# Fitting a minibinder to a strand edge of ribosomal protein eS6

The surface this binder covers is the exposed edge of a beta strand, flanked by short helices and loops and dotted with acidic side chains. It belongs to small ribosomal subunit protein eS6 from Halobacterium salinarum.

Target sequence: MATFQVAVADPESGRTYQFEVDGQDANRFIGREIGAAVDGGAVGLDGYTVEITGGSDDAGRPMREDVDGSDLMEVLLEGGAGFNPDEDGERKRVTVRGKEVSEAVAQLNVAIDEHGEEPVAELLGADGDDE

The starting minibinder, 94 residues long: SLRLMVTFIDKNGQLSVRIFRAEEDELLERLVVVKVDGGYKIGLEGQEPSSVFVPGTVYLRIVRNGETTRRTIEVPEDTSPEEIRQLIVDAIRQ

The predicted pose of the binder on its target:
């Protein structure tokens, strides 16, 4: 059974929201890849659409869009997810996960692609700031 | 069936949401709250929840047959897990 922590970024407000999803909601992400759109109902945002932008597994290994499949791969990185170089041209071998969401993923990062009619704060039932 | 969204402050100070989808009587029977280091966890019996919420205000959004009900519960420090569970159950029934 898949369980994901989903960080939903809202580009309009600059806010990020955290969701824990499992069951049917989690299954809506399984098999999708970085770049894919998912119905926002999976994270309780009825009427919204979200785009998968990345993620990581429970050991912190990041998903990468340039790696096919859902399995681990050792890659030589110059930067981006998994490696922040200290000097120009520095490279490092790191283990990363492919771009396809699987049950091995623990954290998903998504961004709101299309907003619904209700603001996010109202859908969540919270009194929190919109900023 | 029923969708219950529970919105709370987690142990990292972030606003977090837990979503449950179940038949109402299944949810009322299986909902469990446990005390953990730093706060509480909420889930259904047999699940492994990962988010920990701290005492404070908890927001509930209950969707039943397309109708949305909003409830707020207050969870003071030292509230028993059983009391928190009952507050949520009562809110669902209201």
């Amino acid at each position: 059974m898949a369980t994901f922590q989903v960080a939903v970024a809202d580009p309009e407000s600059g806010r990020t929201y955290q969701f824990e999803v499992d069951g049917q909601d989690a299954n809506r992400f399984i098999g999708r890849e970085i770049g894919a759109a998912v119905d926002g109902g999976a994270v309780g945002l009825d009427g919204y659409t979200v785009e998968i932008t990345g993620g990581s597994d429970d050991a912190g290994r990041p998903m990468r869009e340039d790696v096919d499949g859902s399995d681990l791969m050792e890659v030589l990185l110059e930067g981006g997810a998994g490696f922040n170089p200290d000097e120009d041209g520095e490279r490092k071998r790191v283990t990363v996960r492919g771009k396809e969401v699987s049950e091995a993923v623990a954290q998903l990062n998504v961004a709101i692609d299309e907003h619904g009619e209700e603001p996010v704060a109202e859908l969540l039932g919270a009194d929190g700031d919109d900023e | 069936s029923l969708r219950l969204m529970v919105t709370f402050i987690d142990k990292n100070g972030q606003l977090s949401v837990r979503i449950f989808r179940a038949e109402e009587d299944e949810l009322l029977e299986r909902l469990v709250v446990v005390k953990v280091d730093g706060g509480y966890k909420i889930g259904l019996e047999g699940q492994e929840p990962s988010s920990v919420f701290v005492p404070g205000t908890v927001y509930l959004r209950i969707v039943r047959n397309g109708e949305t009900t909003r409830r707020t519960i207050e969870v003071p420090e030292d509230t028993s897990p059983e009391e928190i569970r009952q507050l949520i159950v009562d809110a669902i029934r209201q």

The binder's second strand runs along that edge, with its V17 making backbone hydrogen bonds to the target's Q18 and E20. Its first strand and a loop add contacts nearby, while its fifth and sixth strands meet the target's C-terminal region.

Each round applies one or more edits to the best design so far, the incumbent. All structures and outcomes here are computed predictions about the interface, and none has been measured.

## The central strand and the C-terminal flank

Round 1 tries I19L with Y59I; binding to the target rises slightly, per the model. On the binder's second strand, I19 rests against target V43 alone, whereas L19 also reaches V21 and D25 and pairs its backbone with E20. Position 59 lies against target G125 and A126 either way. Leucine's shape may suit the site better, though the two edits cannot be judged separately. Both carry forward.

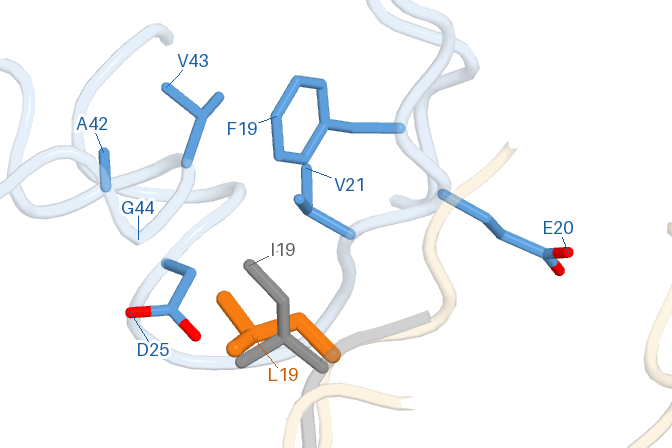
I19L beside target E20, V21, D25 and V43, with the old side chain in gray, the new one in orange and target residues in blue. The close-ups each come from a single predicted structure, whose polar contacts are dashed; only those that persist from model to model count as bonds in the text.

Predicted binding after R70Y, in round 2, is sharply reduced. The binder's R70, on the sixth strand, hydrogen-bonds to the backbone of target E122 and leans on G125. With tyrosine there, the binder cannot be placed reliably. A rigid ring may be harder to accommodate than a flexible chain. The incumbent stays.

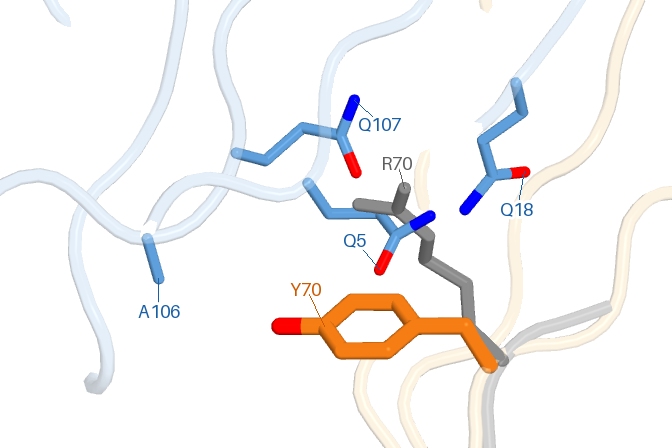
R70Y, with the old binder overlaid on the new pose and target Q5, Q18, A106 and Q107 drawn.

In round 3, the combination of I59Q, R61F and R70N appears highly detrimental to predicted binding. In the incumbent, all three positions face the target's C-terminal region, where R61 forms a salt bridge with target E118 and hydrogen-bonds to the backbone of E122 and L123. Phenylalanine can do neither, but with three edits and no trustworthy complex, the cause remains open. None is kept.

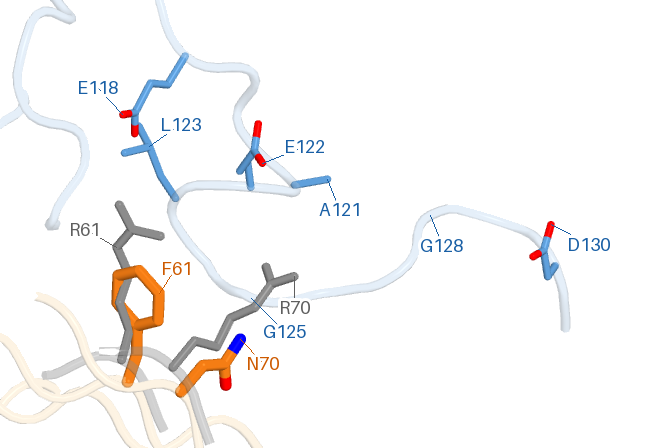
R61F and R70N near target E118, E122, L123 and G125.

Due to R70T in round 4, the modelled interaction is reinforced. Threonine gives up the hydrogen bond to target E122 and only grazes G125, while elsewhere the binder's Q47 gains a hydrogen bond to target D22. Arginine's contacts are evidently dispensable. Threonine is small and well suited to beta strands, so it may help by supporting the binder's own sheet. It joins the incumbent.

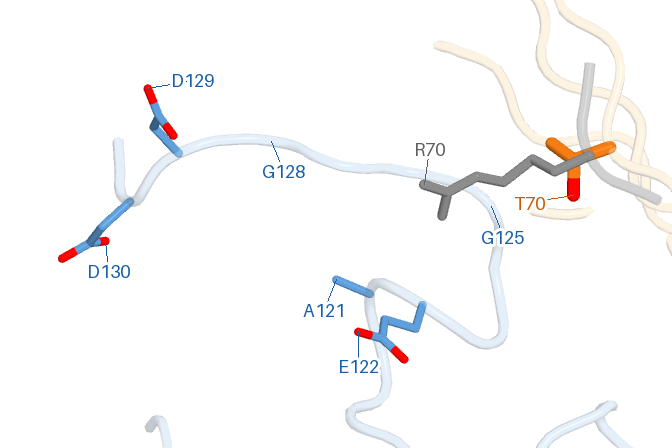
R70T near target A121, E122 and G125.

## Around the target's D25, V43 and D46

Should round 5's R21K be adopted, the target is expected to be held far more weakly. The binder's R21 lies against target Q24 and forms a salt bridge with D25, despite the target's positive R28 nearby. Lysine keeps the charge but yields no dependable binding arrangement, which suggests that arginine's reach or its broad hydrogen-bonding tip matters. R21 stays.

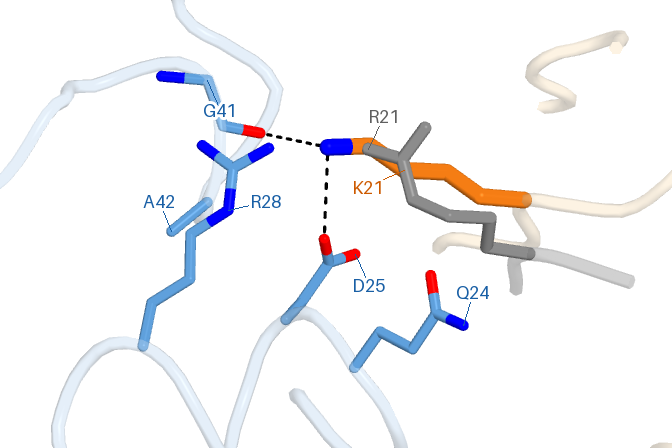
R21K beside target Q24, D25 and R28.

Round 6 brings L19H. Predicted outcome: a large loss of affinity. The binder's L19 nestles against target V21, D25 and V43, and the histidine version has no clear position on the target. A polar ring is probably a poor partner for two valines. Leucine remains.

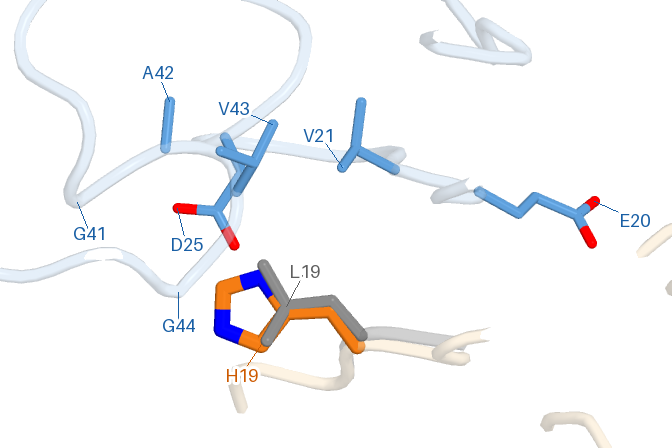
L19H among target E20, V21, D25 and V43.

Round 7 tries R3E; binding drops steeply, per the model. On the binder's first strand, R3 forms a salt bridge with target D46. Glutamate would set one negative charge against another on an already acidic surface. Repulsion is a plausible cause, although the new complex is too uncertain to show it. The edit is discarded.

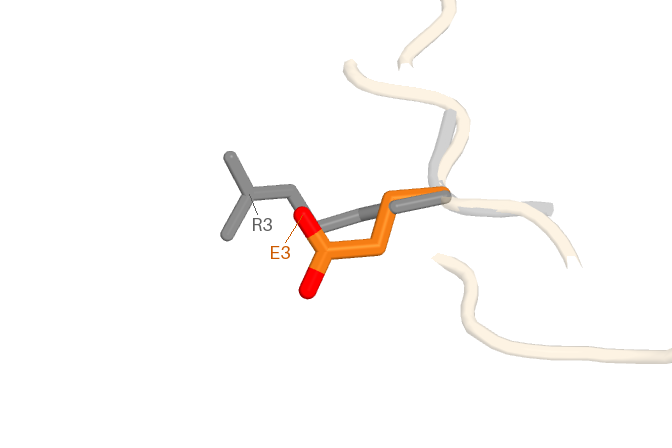
R3E, with the old binder overlaid on the new pose.

## The strand pairing and the neighbouring loop

Predicted binding after L15Q and S50R, in round 8, is essentially unchanged. In the binder's loop, R50 trades serine's hydrogen bond to target Q5 for packing against Q5 and A106 and a salt bridge with D58. At position 15, leucine's faint contacts give way to a hydrogen bond with target E131. The binder's I59 also slips off target G125, so gains and losses may cancel. Neither edit is taken up.

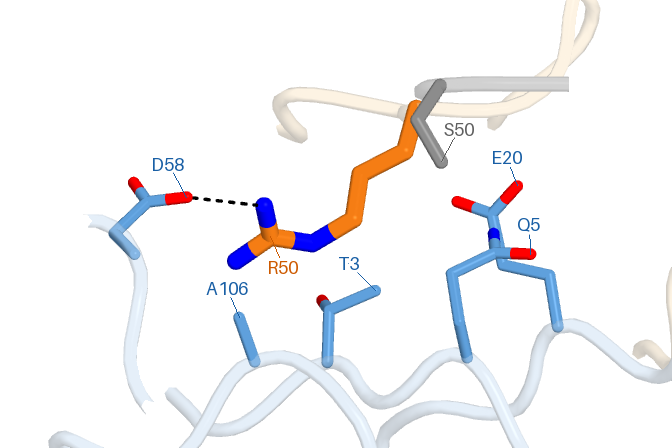
S50R near target Q5, E20, D58 and A106.

In round 9, V17S appears strongly detrimental to modelled binding. Serine preserves the backbone pairing and the contact with target F19, but loses valine's contact with L124. Other links go too: binder M5 with target G44, binder L19 with target V21, and the salt bridge from binder R18 to target E20. A small hydroxyl group may sit poorly in this greasy spot and unsettle its neighbours. The incumbent stands.

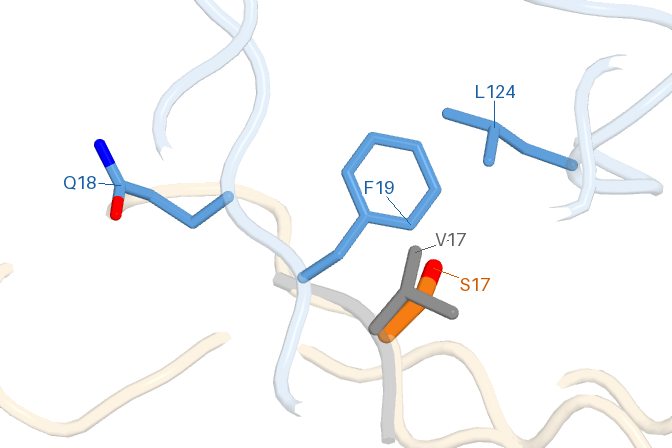
V17S beside target Q18, F19 and L124.

With V17A, Q47N and S50R together in round 10, the predicted interaction is slightly reinforced. The binder's A17 keeps the backbone pairing and touches target F19 but not L124, which binder T7 now packs against. Losing valine's reach to L124 is therefore unlikely to explain the serine result alone. In the loop, N47 retains the hydrogen bond to target D22, and R50 again finds target D58 and A106. All three edits carry forward, with no way to divide the credit.

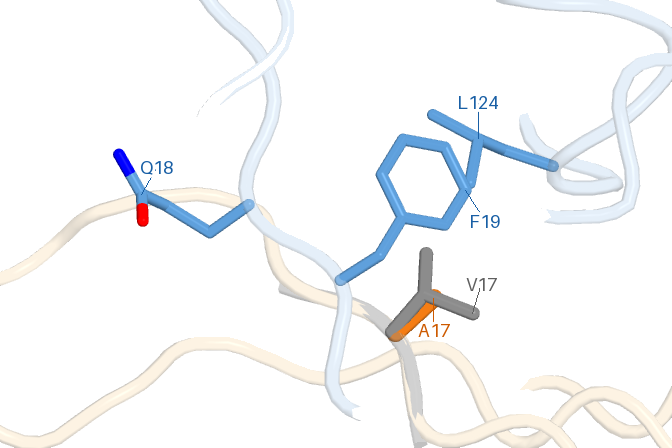
V17A beside target Q18, F19 and L124.

Should L19I and R50S be adopted in round 11, the target is predicted to be held much more weakly. Both restore starting residues. The binder's I19 keeps its backbone bond and picks up target F19, but loses D25. Its S50 regains a hydrogen bond to target Q5 at the cost of links to D58, A106 and E20. Binder N47 and S51 also lose hydrogen bonds, to target D22 and E20 respectively. A loosened loop may be part of the problem, and neither edit is kept.

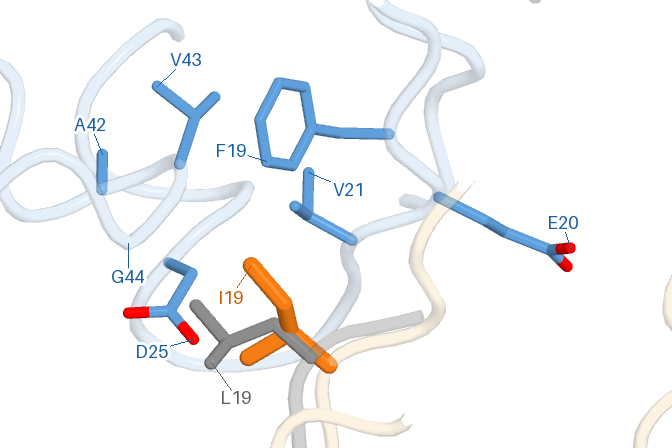
L19I among target F19, V21, D25 and V43.

Round 12 brings S16M. Predicted outcome: a large loss of affinity. The binder's S16 sits against target Q18, right beside the paired backbones, and with methionine no convincing complex emerges. That modest contact does not explain so large an effect. Serine stays.

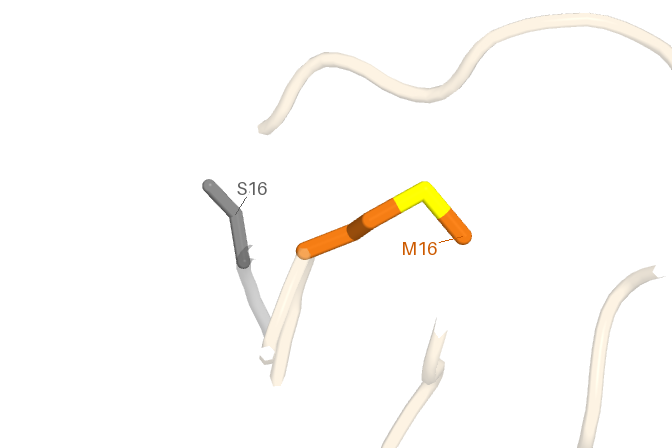
S16M, with the old binder overlaid on the new pose.

## Along the second strand and across the sheet

Round 13 tries L15Q alone; binding rises, per the model. Glutamine rests on target L124, just as leucine does in the incumbent. The differences lie elsewhere: binder R50 and S51 gain packing against target Q5 and E20 respectively, while binder T7 stops packing against target L124 and binder R61 loses its salt bridge with target E118. These shifts offer no clear explanation. Q15 is adopted, and the contrast with round 8 suggests that an edit's value depends on the residues around it.

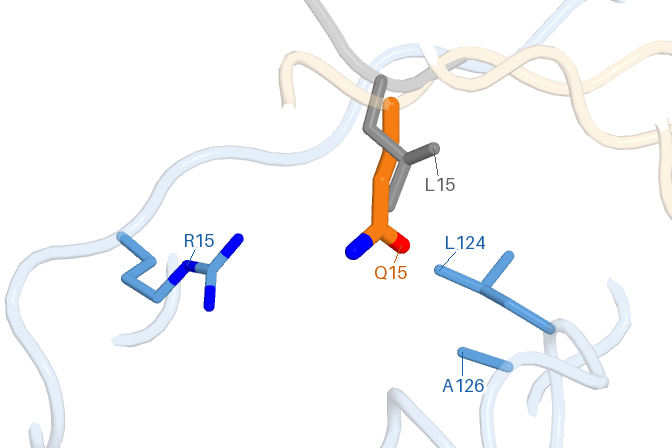
L15Q near target R15, L124 and A126.

Computed binding after R3Y and A17N, in round 14, is about the same. The binder's Y3 exchanges the salt bridge with target D46 for contact with G44. Its N17 reaches target L124 and adds a hydrogen bond to the backbone of Q18, which may be how a polar side chain gets by here. Against that, binder M5 loses target G44 and L124, and binder T7 loses its hydrogen bond to L124. The trade looks even, and the incumbent is retained.

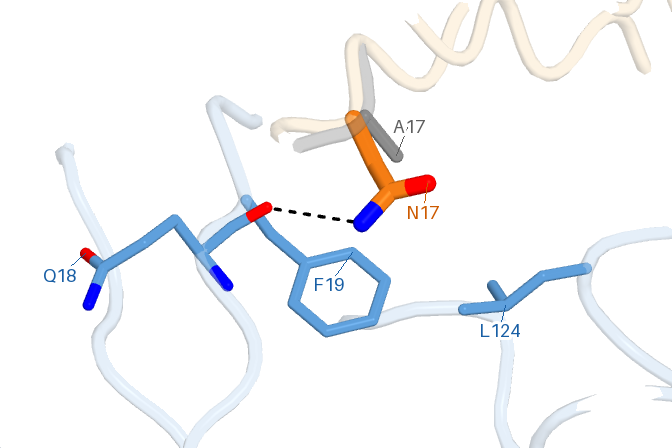
A17N beside target Q18, F19 and L124.

In round 15, R18I appears very harmful to predicted binding. The binder's R18 forms salt bridges with both E20 and D22 on the target's edge strand. Isoleucine still touches E20 but cannot balance either charge, and binder M5 also comes away from target F19, G44 and L124. Small packing gains elsewhere apparently fail to compensate, so arginine remains.

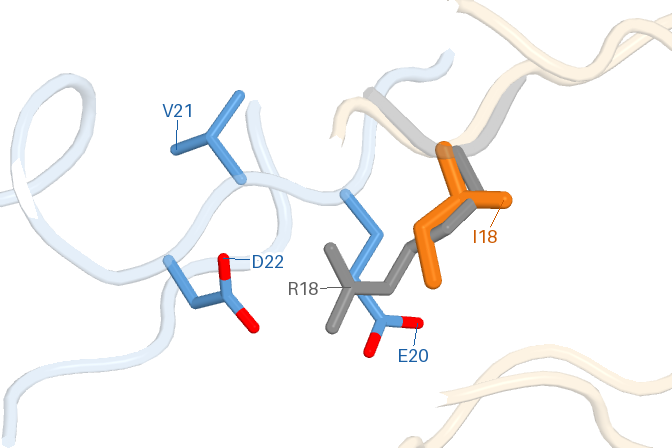
R18I beside target E20, V21 and D22.

Due to L19I and I59Y in round 16, the modelled interaction is badly undermined. The binder's I19 again loses target D25, while Y59 shifts from target G125 and A126 to L124 and G125. Binder M5 and R21 shed packing contacts as well, although Q15 gains a hydrogen bond to target D127. This reverses round 1 and costs much more than that round gained, perhaps because later edits rely on the pair. L19 and I59 stay.

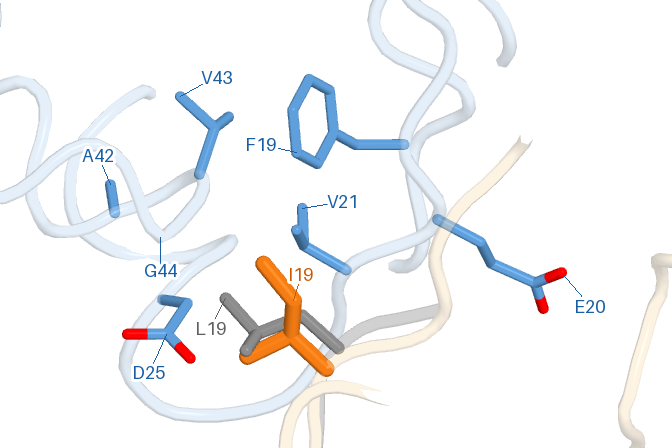
L19I near target E20, V21, D25 and V43.

Should round 17's S16Y be adopted, the target is expected to be held about equally tightly. Tyrosine lies against target E20 instead of Q18, and binder Q15 picks up target Y17 and Q18, while binder R21 and S51 lose some packing. Since a large ring fits here, bulk alone cannot account for the methionine result. The incumbent is unchanged.

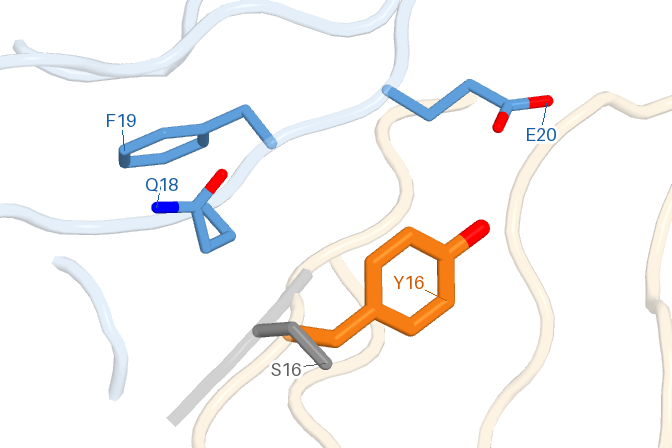
S16Y beside target Q18, F19 and E20.

## The interface as a whole

The best design overall is the incumbent from round 13, predicted to bind far better than the start. It carries L15Q, V17A, I19L, Q47N, S50R, Y59I and R70T.

Final sequence: SLRLMVTFIDKNGQQSARLFRAEEDELLERLVVVKVDGGYKIGLEGNEPRSVFVPGTVILRIVRNGETTTRTIEVPEDTSPEEIRQLIVDAIRQ

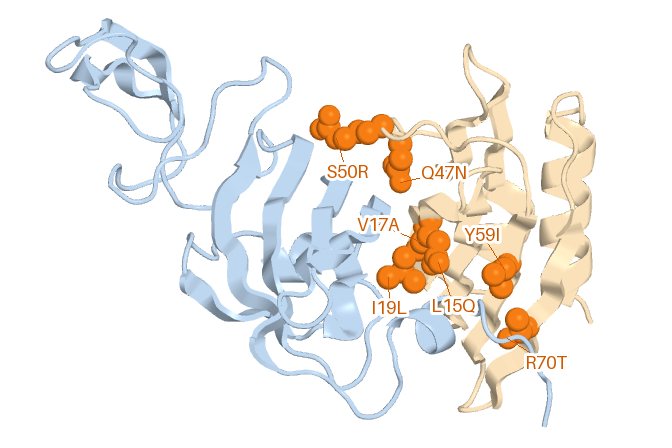
The whole final complex, with the target in pale blue, the binder in pale orange and side chains that differ from the start as orange spheres.

The predictions favor a binder that pairs its backbone with the target's Q18 and E20 through positions 17 and 19. At binder position 19 they prefer leucine against target V21, D25 and V43, though its advantage over isoleucine is only seen alongside other edits. At 17, alanine or valine suits target F19, with binder M5 covering the adjoining hydrophobic surface.

Around that core, they favor arginines facing the target's acids: binder R18 with E20 and D22, R21 with D25, and, less firmly, R50 with D58 and R3 with D46. The binder's loop adds hydrogen bonds through N47 and S51. Toward the target's C-terminus, the preferred design has glutamine at 15, isoleucine at 59 and a compact threonine at 70, while its T7 and R61 hydrogen-bond to the target's backbone.

The single edits to avoid, according to the predictions, are glutamate at binder position 3, methionine at 16, serine at 17, isoleucine at 18, histidine at 19, tyrosine at 70 and lysine at 21, where keeping the positive charge is not enough.